Student: The target is a bacterial regulator of ribonuclease activity B domain-containing protein.

Target sequence: MISLQSLHDLFENMRSAPQVDVSARLLWGYFFFGETSEPLELLAEELERLGYTVVRLELTDDEFSYVLHVELIEHHTPQSLFDRNSELEALAAVHEGISYDGMDVGPVS

Starting nanobody, numbered sequentially: QVQLQESGGGLVQAGGSLRLSCAVSGITSPVAVAYWYRQAPGKQRELVAIILLSGTTDYADSAKGRFTISRDNTKNTVYLQMDNLKPEDTAVYYCNAADTSGAYWGQGTQVTVSS

In silico complex, binder last:
């Protein structure tokens, strides 16, 4: 899991390069991997009930894994993103064979 | 070393209320996700409610509008307020919690709702 210090550094870097305004609501993506699709389908339903948008659930390019990509429009600080990563990793850990892979961020639309 | 202890179960008449507690010991940080599950005799264990570190909650359809999950992170304790109880709520209620180190189960507390 990404450390809180690494997240502080990430946010400082993003402030220095103004492609993304970290003080705004942004489109945050979250990614999960599994060997089969069924546990990811269950996690996707759970995340939809928790307010996430499911973007895709599909085979990876190497066809050895499935990836679940979900999104949420929200604001983060390093601490709130650390907490988000902690809870998403814990949600993935409830299902056999799933791992939480991390997040990305972009502008809304 | 991490232990979950449920309490607050008991016998109550239909229409009554109970508040379950799940005390987490052996760690100082709040758990990242917590659940209440229940299991009636001869039935599969079912999810009742979930609460995340962010405060986000969700409920099984059978619990919506009657049960409220909450947490007090200063006490590292998770609660389930159960109102308007029905005989079909009779079950052993289990606390389950997870963080980056692992997942933990309590021993359960019996709730019995008489008609």
């Amino acid at each position: 899991m990404i450390s809180l210090q690494s997240l502080h550094d990430l946010f400082e870097n993003m402030r220095s390069a103004p492609q993304v305004d970290v003080s705004a609501r942004l489109l945050w993506g979250y990614f999960f991997f599994g060997e089969t699709s069924e546990p990811l389908e269950l996690l996707a339903e759970e995340l939809e009930r928790l307010g996430y948008t499911v973007v895709r659930l599909e085979l990876t390019d190497d066809e050895f894994s499935y990836v679940l990509h979900v999104e949420l429009i929200e604001h983060h600080t390093p601490q709130s993103l650390f907490d988000r990563n902690s809870e998403l990793e814990a949600l993935a850990a409830v299902h056999e064979g799933i791992s939480y892979d991390g997040m990305d961020v972009g502008p809304v639309s | 070393q991490v232990q979950l202890q449920e309490s607050g179960g008991g016998l109550v008449q239909a229409g009554g209320s109970l508040r379950l507690s799940c005390a987490v010991s052996g760690i100082t940080s709040p758990v990242a996700v917590a659940y209440w599950y229940r299991q009636a005799p001869g039935k599969q264990r079912e999810l009742v409610a979930i609460i995340l570190l962010s405060g986000t909650t969700d409920y099984a359809d059978s619990a919506k509008g009657r049960f409220t999950i909450s947490r007090d992170n200063t006490k590292n304790t998770v609660y389930l307020q159960m109102d308007n109880l029905k005989p079909e709520d009779t079950a052993v209620y289990y606390c389950n919690a997870a963080d980056t180190s692992g997942a933990y189960w309590g021993q359960g507390t019996q709730v019995t709702v008489s008609s």

Tutor: All structures and binding outcomes here are computer predictions, not measurements.

Student: Would Y59R, in CDR2, make the binder better?

Tutor: Probably not; it looks worse. Y59 hydrogen-bonds through its backbone to the target's R49, and the variant has no reliable bound arrangement. Arginine has the same backbone, so the tyrosine side chain may help hold this stretch in position. The starting design remains the baseline.

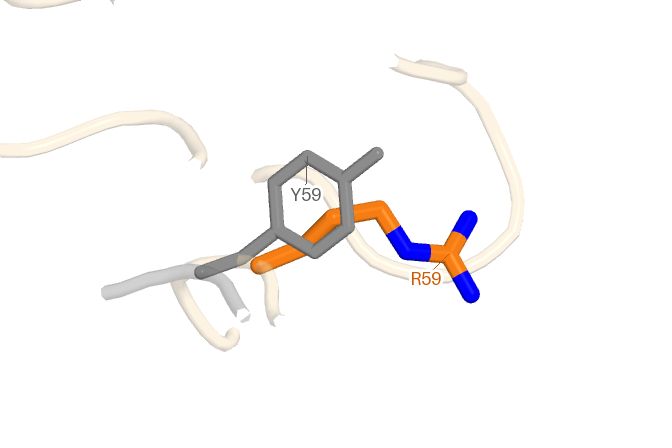
Position 59 in Y59R, with the old side chain gray and the new one orange; target residues, blue in these close-ups, are too distant to appear. Throughout, dashed lines are the polar contacts of just the one model drawn; the text goes by what most predictions agree on, which may be fewer bonds.

Student: How does V33F, in CDR1, change affinity for the target?

Tutor: It probably lowers it sharply. V33 rests against the target's L91, a hydrophobic match, but with phenylalanine the model cannot settle on a complex. The ring is hydrophobic too, so I suspect it is too big for the space.

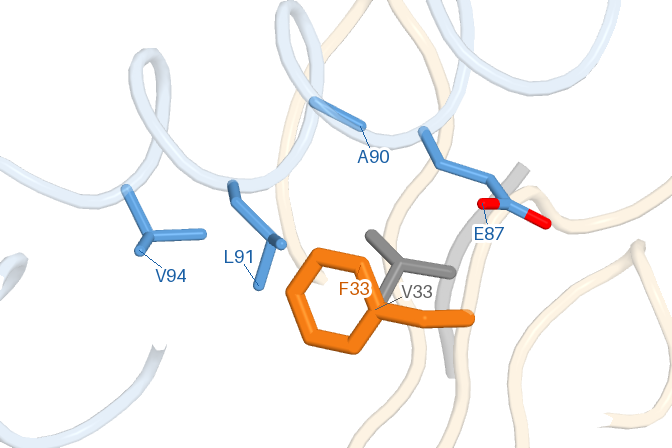
V33F beside the target's E87, A90, L91 and V94.

Student: What consequence does A32D, also in CDR1, have for binding?

Tutor: Predicted binding becomes much weaker. A32 lies against the target's S86 and E87, and no convincing complex forms with aspartate. Its extra bulk may crowd the helix there, and its negative charge could also repel E87.

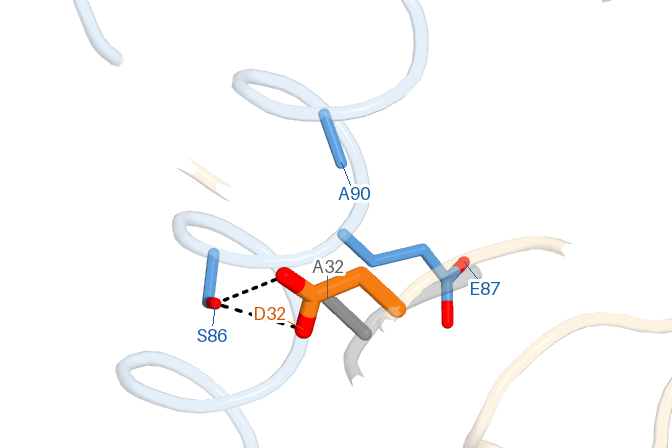
A32D with the target's S86, E87 and A90.

Student: Tell me whether A32T raises binding.

Tutor: It doesn't; it lowers it greatly in the prediction. Alanine's fit against the target's S86 and E87 again gives way to an uncertain placement. Threonine is neutral, so charge cannot explain both failures. There seems to be little room beyond a methyl group.

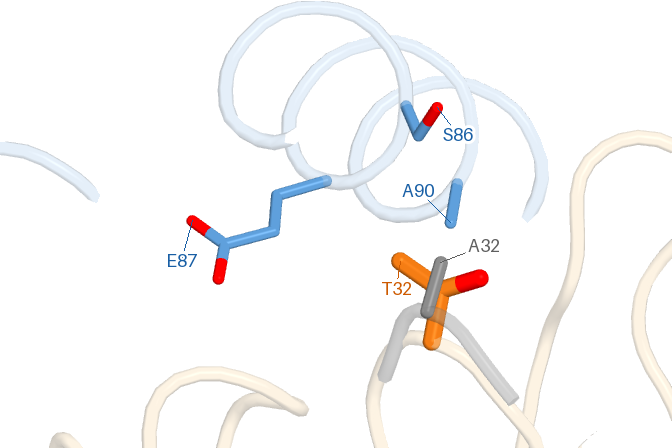
A32T with the target's S86, E87 and A90.

Student: Would Y35S in CDR1, together with L52M in CDR2, improve the binder?

Tutor: Probably, yes. Y35 only grazes the target's E46, L91 and V94, and serine makes no lasting contact. L52 lies against the target's L50, E87 and L91, and methionine keeps the first two. Meanwhile CDR3 gains contacts: A98 with the target's A90, T100 with S86, and A103 with V94.

Removing the ring may let CDR3 settle closer, or flexible methionine may ease the fit; the pair doesn't separate these possibilities. Both mutations enter the baseline.

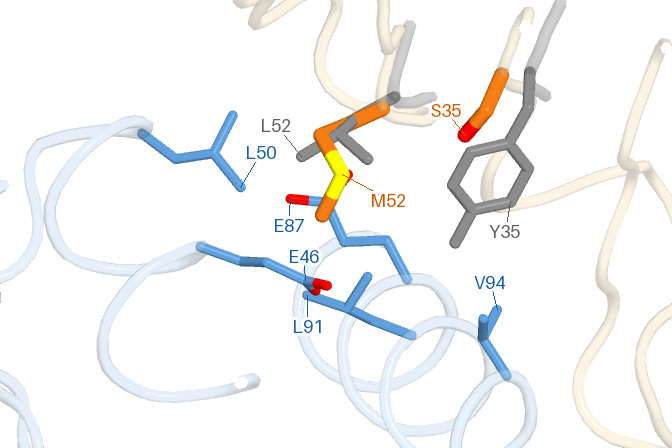
Y35S and L52M with the target's E46, L50, E87, L91 and V94.

Student: How do M52T and the CDR3 mutation A103S together change affinity?

Tutor: They probably reduce it a great deal. M52 touches the target's L50 and E87, and A103 touches V94, but the variant finds no dependable placement. Both replacements bring a hydroxyl toward hydrophobic surface, and threonine also has less reach. Either could be responsible.

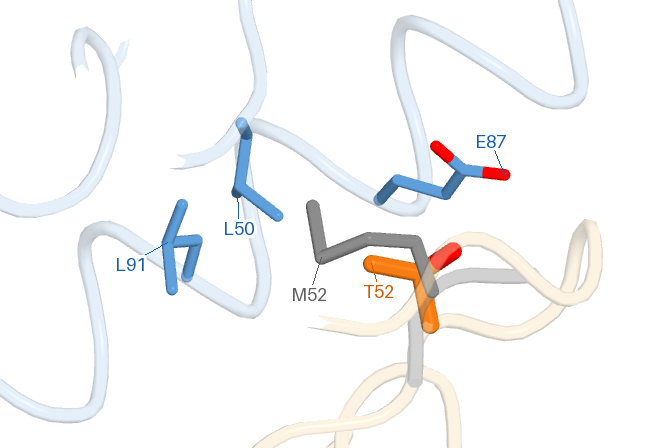
Position 52 in the M52T, A103S variant, with the target's L50, E87 and L91.

Student: What do S54G, in CDR2, and A103I do to binding?

Tutor: It is predicted to become far weaker. S54 hydrogen-bonds to the target's R84 and E87, with a backbone bond to E87 as well, while A103 meets V94. With both mutated, the complex is poorly defined. Glycine removes the hydroxyl and may loosen the loop, and isoleucine may crowd V94, but I can't divide the blame.

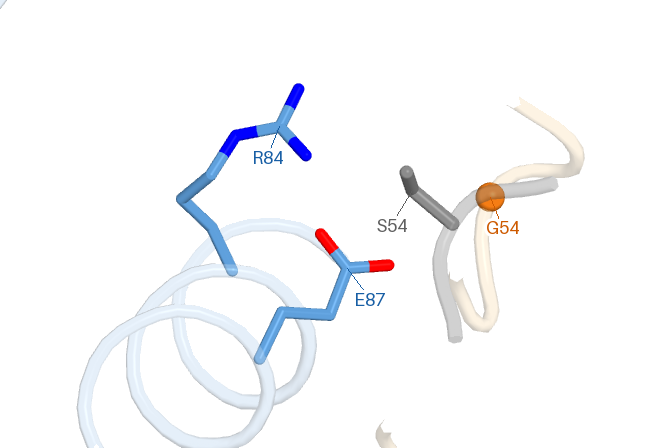
Position 54 in the S54G, A103I variant, with the target's R84 and E87.

Student: Does M52L with G55L, both in CDR2, raise binding?

Tutor: It doesn't; predicted binding falls steeply. M52 contacts the target's L50 and E87, G55 has no regular partner, and the variant docks unreliably. The starting design accommodates leucine at 52, which casts suspicion on the new hydrophobic group at 55. But that design also has Y35, so leucine might suit 52 less well now.

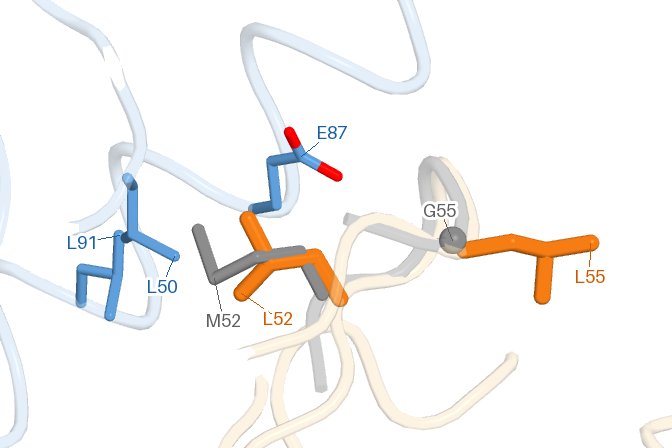
M52L and G55L with the target's L50, E87 and L91.

Student: Would L53S, in CDR2, make the binder better?

Tutor: Probably not; it looks worse. L53 leans on the target's D83 and bonds to E87 through its backbone. Serine keeps that bond and adds another to E87, but gives up D83. The extra hydrogen bond apparently doesn't repay the lost packing, perhaps because polar groups must shed water to form it.

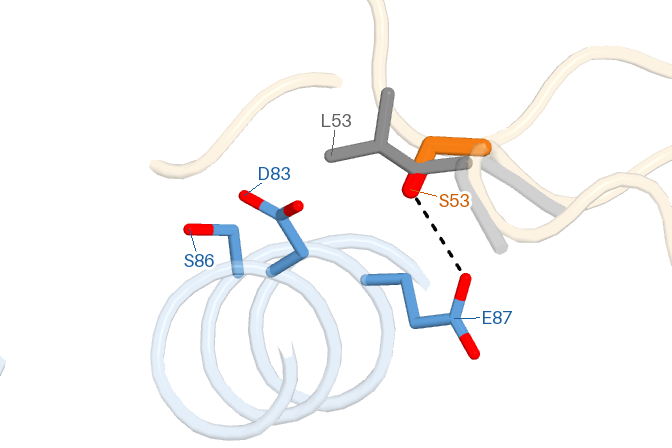
L53S with the target's D83, S86 and E87.

Student: How does L53Y change affinity?

Tutor: It probably lowers it a lot. Where leucine touches the target's D83 and bonds to E87, tyrosine leaves the model unsure how the proteins meet. With serine also worse, I infer that this spot suits leucine's intermediate size and shape.

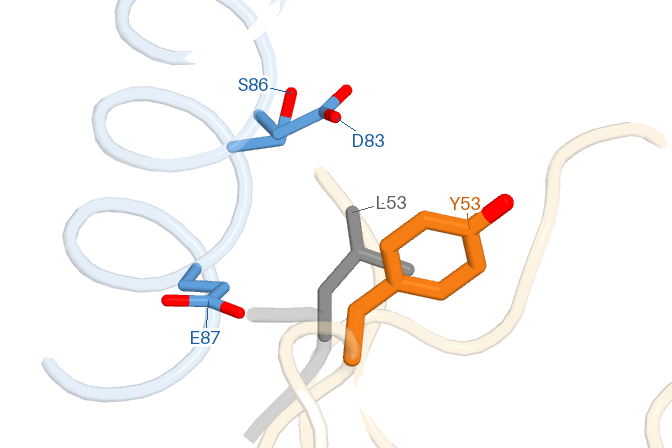
L53Y with the target's D83, S86 and E87.

Student: What consequence does T100K, in CDR3, have?

Tutor: Modelled binding becomes much weaker. T100 nestles against the target's M1, S86 and E89. Lysine keeps only E89, and the binder's A103 loses the target's V94. Although the charges are opposite, no salt bridge to E89 appears. The long side chain may displace a loop that compact threonine lets lie close.

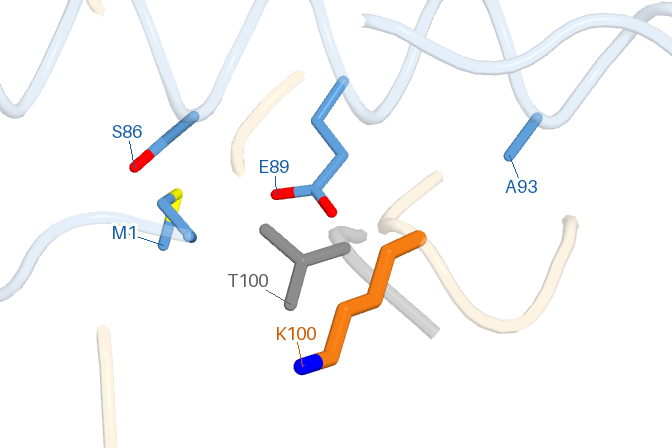
T100K with the target's M1, S86, E89 and A93.

Student: Tell me whether G55D raises binding.

Tutor: It does, in the prediction. Neither glycine nor aspartate has a consistent target partner, so the contacts don't explain the gain. Aspartate might steady the CDR2 turn, and it suits a water-exposed position better than leucine would, but that is conjecture. G55D joins Y35S and L52M in the baseline.

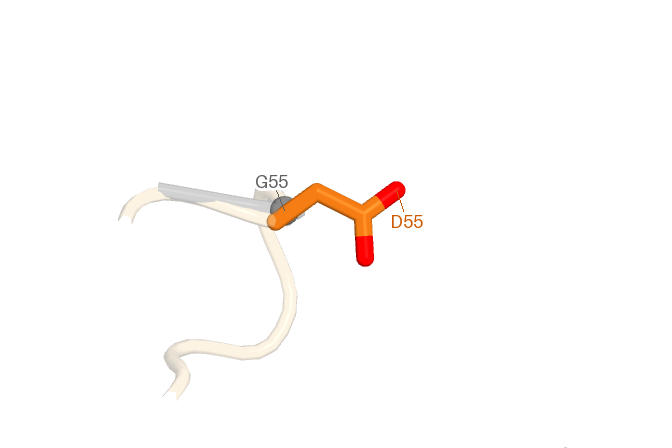
G55D, with no target residue near enough to be drawn.

Student: Would V33L make the binder better?

Tutor: Probably not; it looks far worse. In this baseline V33 fits against the target's E87, A90 and L91, and leucine yields no trustworthy complex. It adds just one carbon and moves the branch outward. Together with V33F, that suggests a snug site where being hydrophobic is not enough.

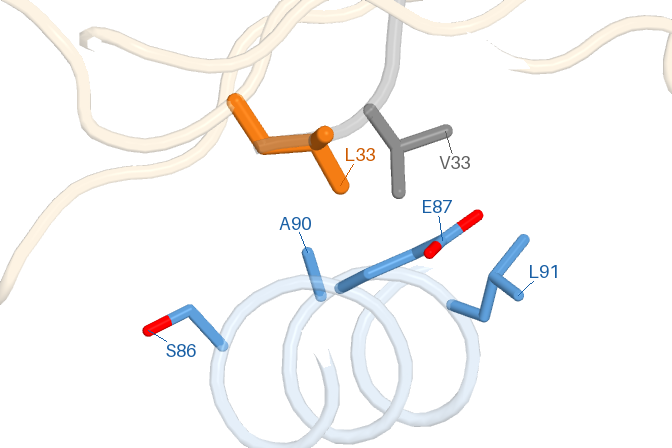
V33L with the target's S86, E87, A90 and L91.

Student: How does M52G change affinity?

Tutor: It probably cuts it severely. M52 now spans the target's L50, E87 and L91, and with glycine the binder has no clear docking position. Deleting the side chain presumably leaves a gap over the two leucines, and may make CDR2 floppier.

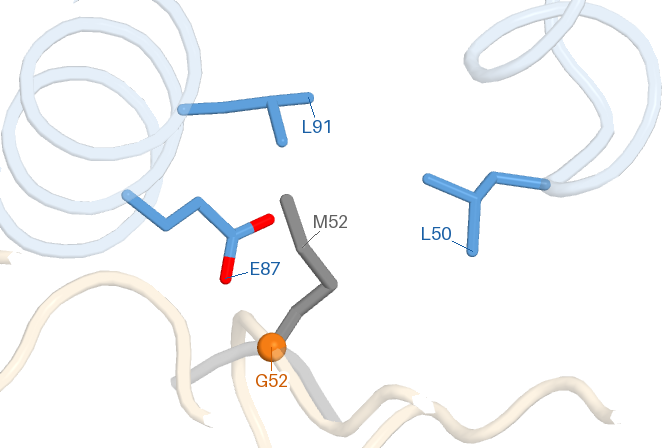
M52G laid onto the baseline's pose, with the target's L50, E87 and L91.

Student: What does M52I do to binding?

Tutor: It is expected to become much weaker. Methionine's contacts with the target's L50, E87 and L91 give way to an unresolved complex. Isoleucine is similarly hydrophobic and similar in size, but it branches next to the backbone, as threonine does. Methionine and the original leucine don't, so shape may be the difference.

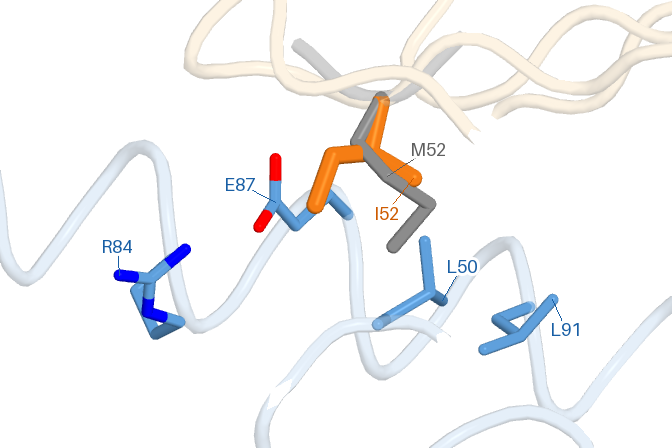
M52I laid onto the baseline's pose, with the target's L50, R84, E87 and L91.

Student: Does L53K raise binding?

Tutor: It doesn't; it lowers predicted binding greatly. Leucine's contact with the target's D83 and its backbone bond to E87 both disappear, and lysine holds on to neither acid. The loss spreads: the binder's A32 leaves the target's E87, M52 leaves L91, and S54 loses a hydrogen bond to E87. A new contact between the binder's Y37 and the target's V94 doesn't compensate. Leucine's fit seems to help seat its neighbours, which an opposite charge alone cannot do.

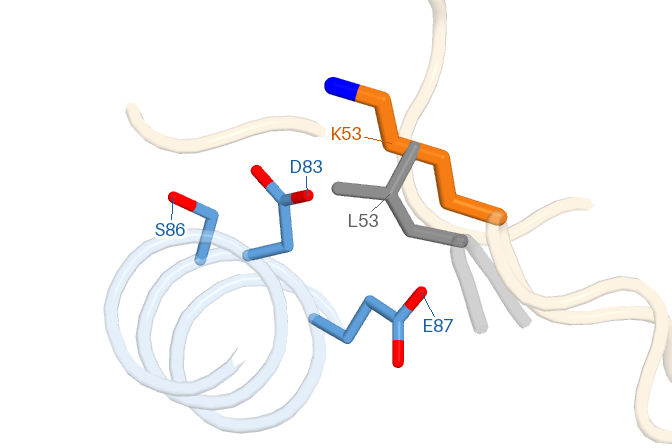
L53K with the target's D83, S86 and E87.

Student: Would Y59D improve the binder?

Tutor: Probably not; it looks much worse. Y59's backbone bond to the target's R49 goes, and aspartate merely brushes L50. The binder's D58 loses its packing and salt bridge with R49, and L53 loses the target's D83. Instead, the binder's Y37 and L47 meet the target's E46, and L47 makes a backbone bond to R49, suggesting a shifted binding position. Since either charge at 59 fares worse, the tyrosine probably has a structural role.

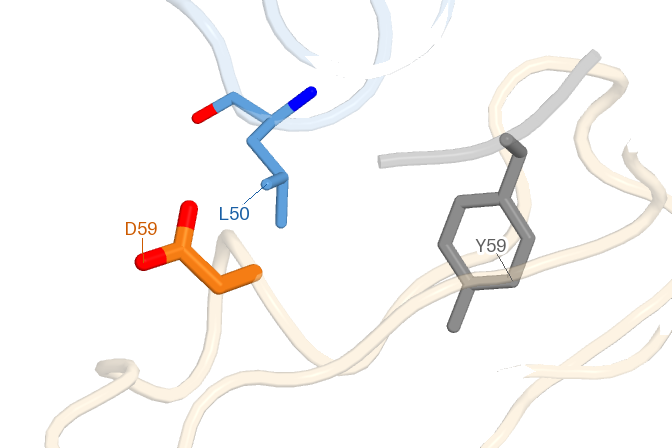
Y59D with the target's L50, the old binder laid onto the new pose.

Student: How do M52H and T57D, both in CDR2, change affinity?

Tutor: They probably lower it markedly. M52 covers the target's L50, E87 and L91, while T57 just skims L50, and the variant has no well-defined bound position. A rigid polar ring and a charge could each sit badly by that hydrophobic patch; their effects aren't separated here.

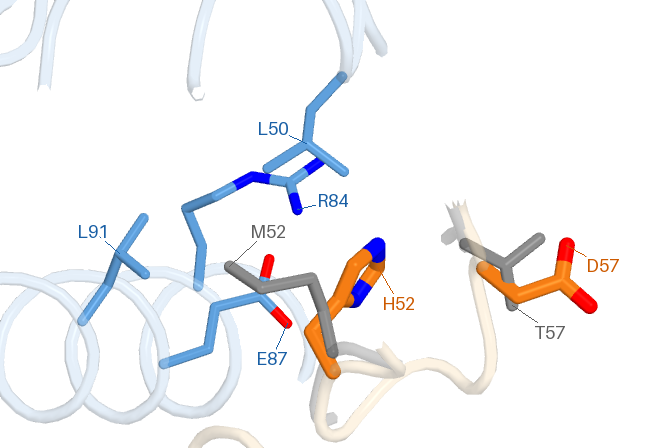
M52H and T57D laid onto the baseline's pose, with the target's L50, R84, E87 and L91.

Student: What consequence do D99L and A103I, both in CDR3, have?

Tutor: Predicted binding becomes far weaker. D99 lightly touches the target's A90 and A93, and A103 rests on V94, but the variant gives no credible complex. Added hydrophobic bulk may keep CDR3 off the helix. Both variants containing A103I fare badly, yet each carries another mutation, so its role stays uncertain.

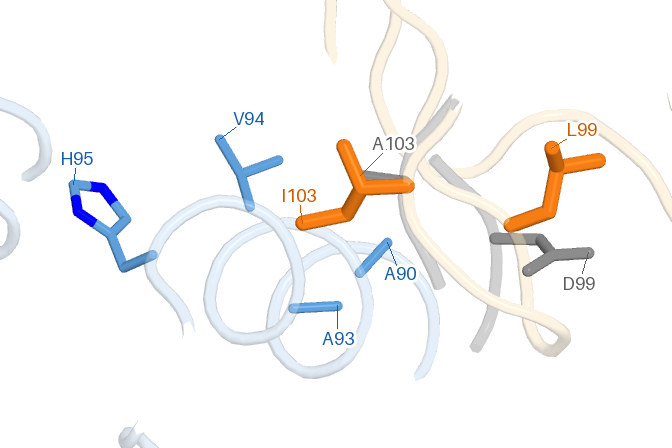
D99L and A103I laid onto the baseline's pose, with the target's A90, A93, V94 and H95.

Student: Which design is best overall?

Tutor: The one carrying Y35S, L52M and G55D. It is predicted to bind far better than the starting design, with moderate confidence in the interface.

Final sequence: QVQLQESGGGLVQAGGSLRLSCAVSGITSPVAVASWYRQAPGKQRELVAIIMLSDTTDYADSAKGRFTISRDNTKNTVYLQMDNLKPEDTAVYYCNAADTSGAYWGQGTQVTVSS

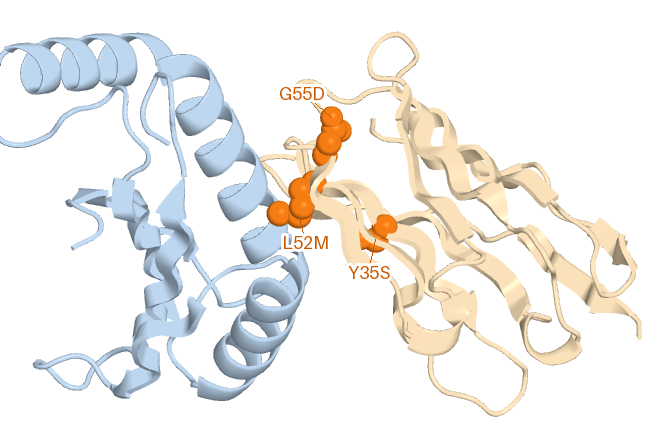
The final complex, target pale blue and binder pale orange, with side chains that differ from the start as orange spheres.

Student: So what does this target want from a binder?

Tutor: The predictions favor a close fit along its helical surface from D83 to V94. In CDR1, that means small side chains: alanine at 32 against the target's S86 and E87, and valine at 33 against E87, A90 and L91. In CDR2, they favor methionine at 52 across the target's L50, E87 and L91, leucine at 53 on D83, and hydrogen bonds to E87 from binder positions 53 and 54.

At the other edge, the binder's T56 meets the target's L50. The target's R49 takes salt bridges from the binder's D58 and framework D61, plus a backbone bond from Y59, although the binder's K64 puts a like charge nearby.

In CDR3, compact residues carry the contacts: A98 on the target's A90, T100 on M1, S86 and E89, and A103 on V94. Serine at binder position 35, tested only alongside methionine at 52, and aspartate at 55 are favored without steady contacts of their own.

The predictions argue against enlarging 32 or 33, putting glycine or an early-branching side chain at 52, and swapping L53 for serine or tyrosine or Y59 for a charged residue. They also discourage lysine at 53 or 100: even beside the target's acidic residues, fit appears to matter more than opposite charge.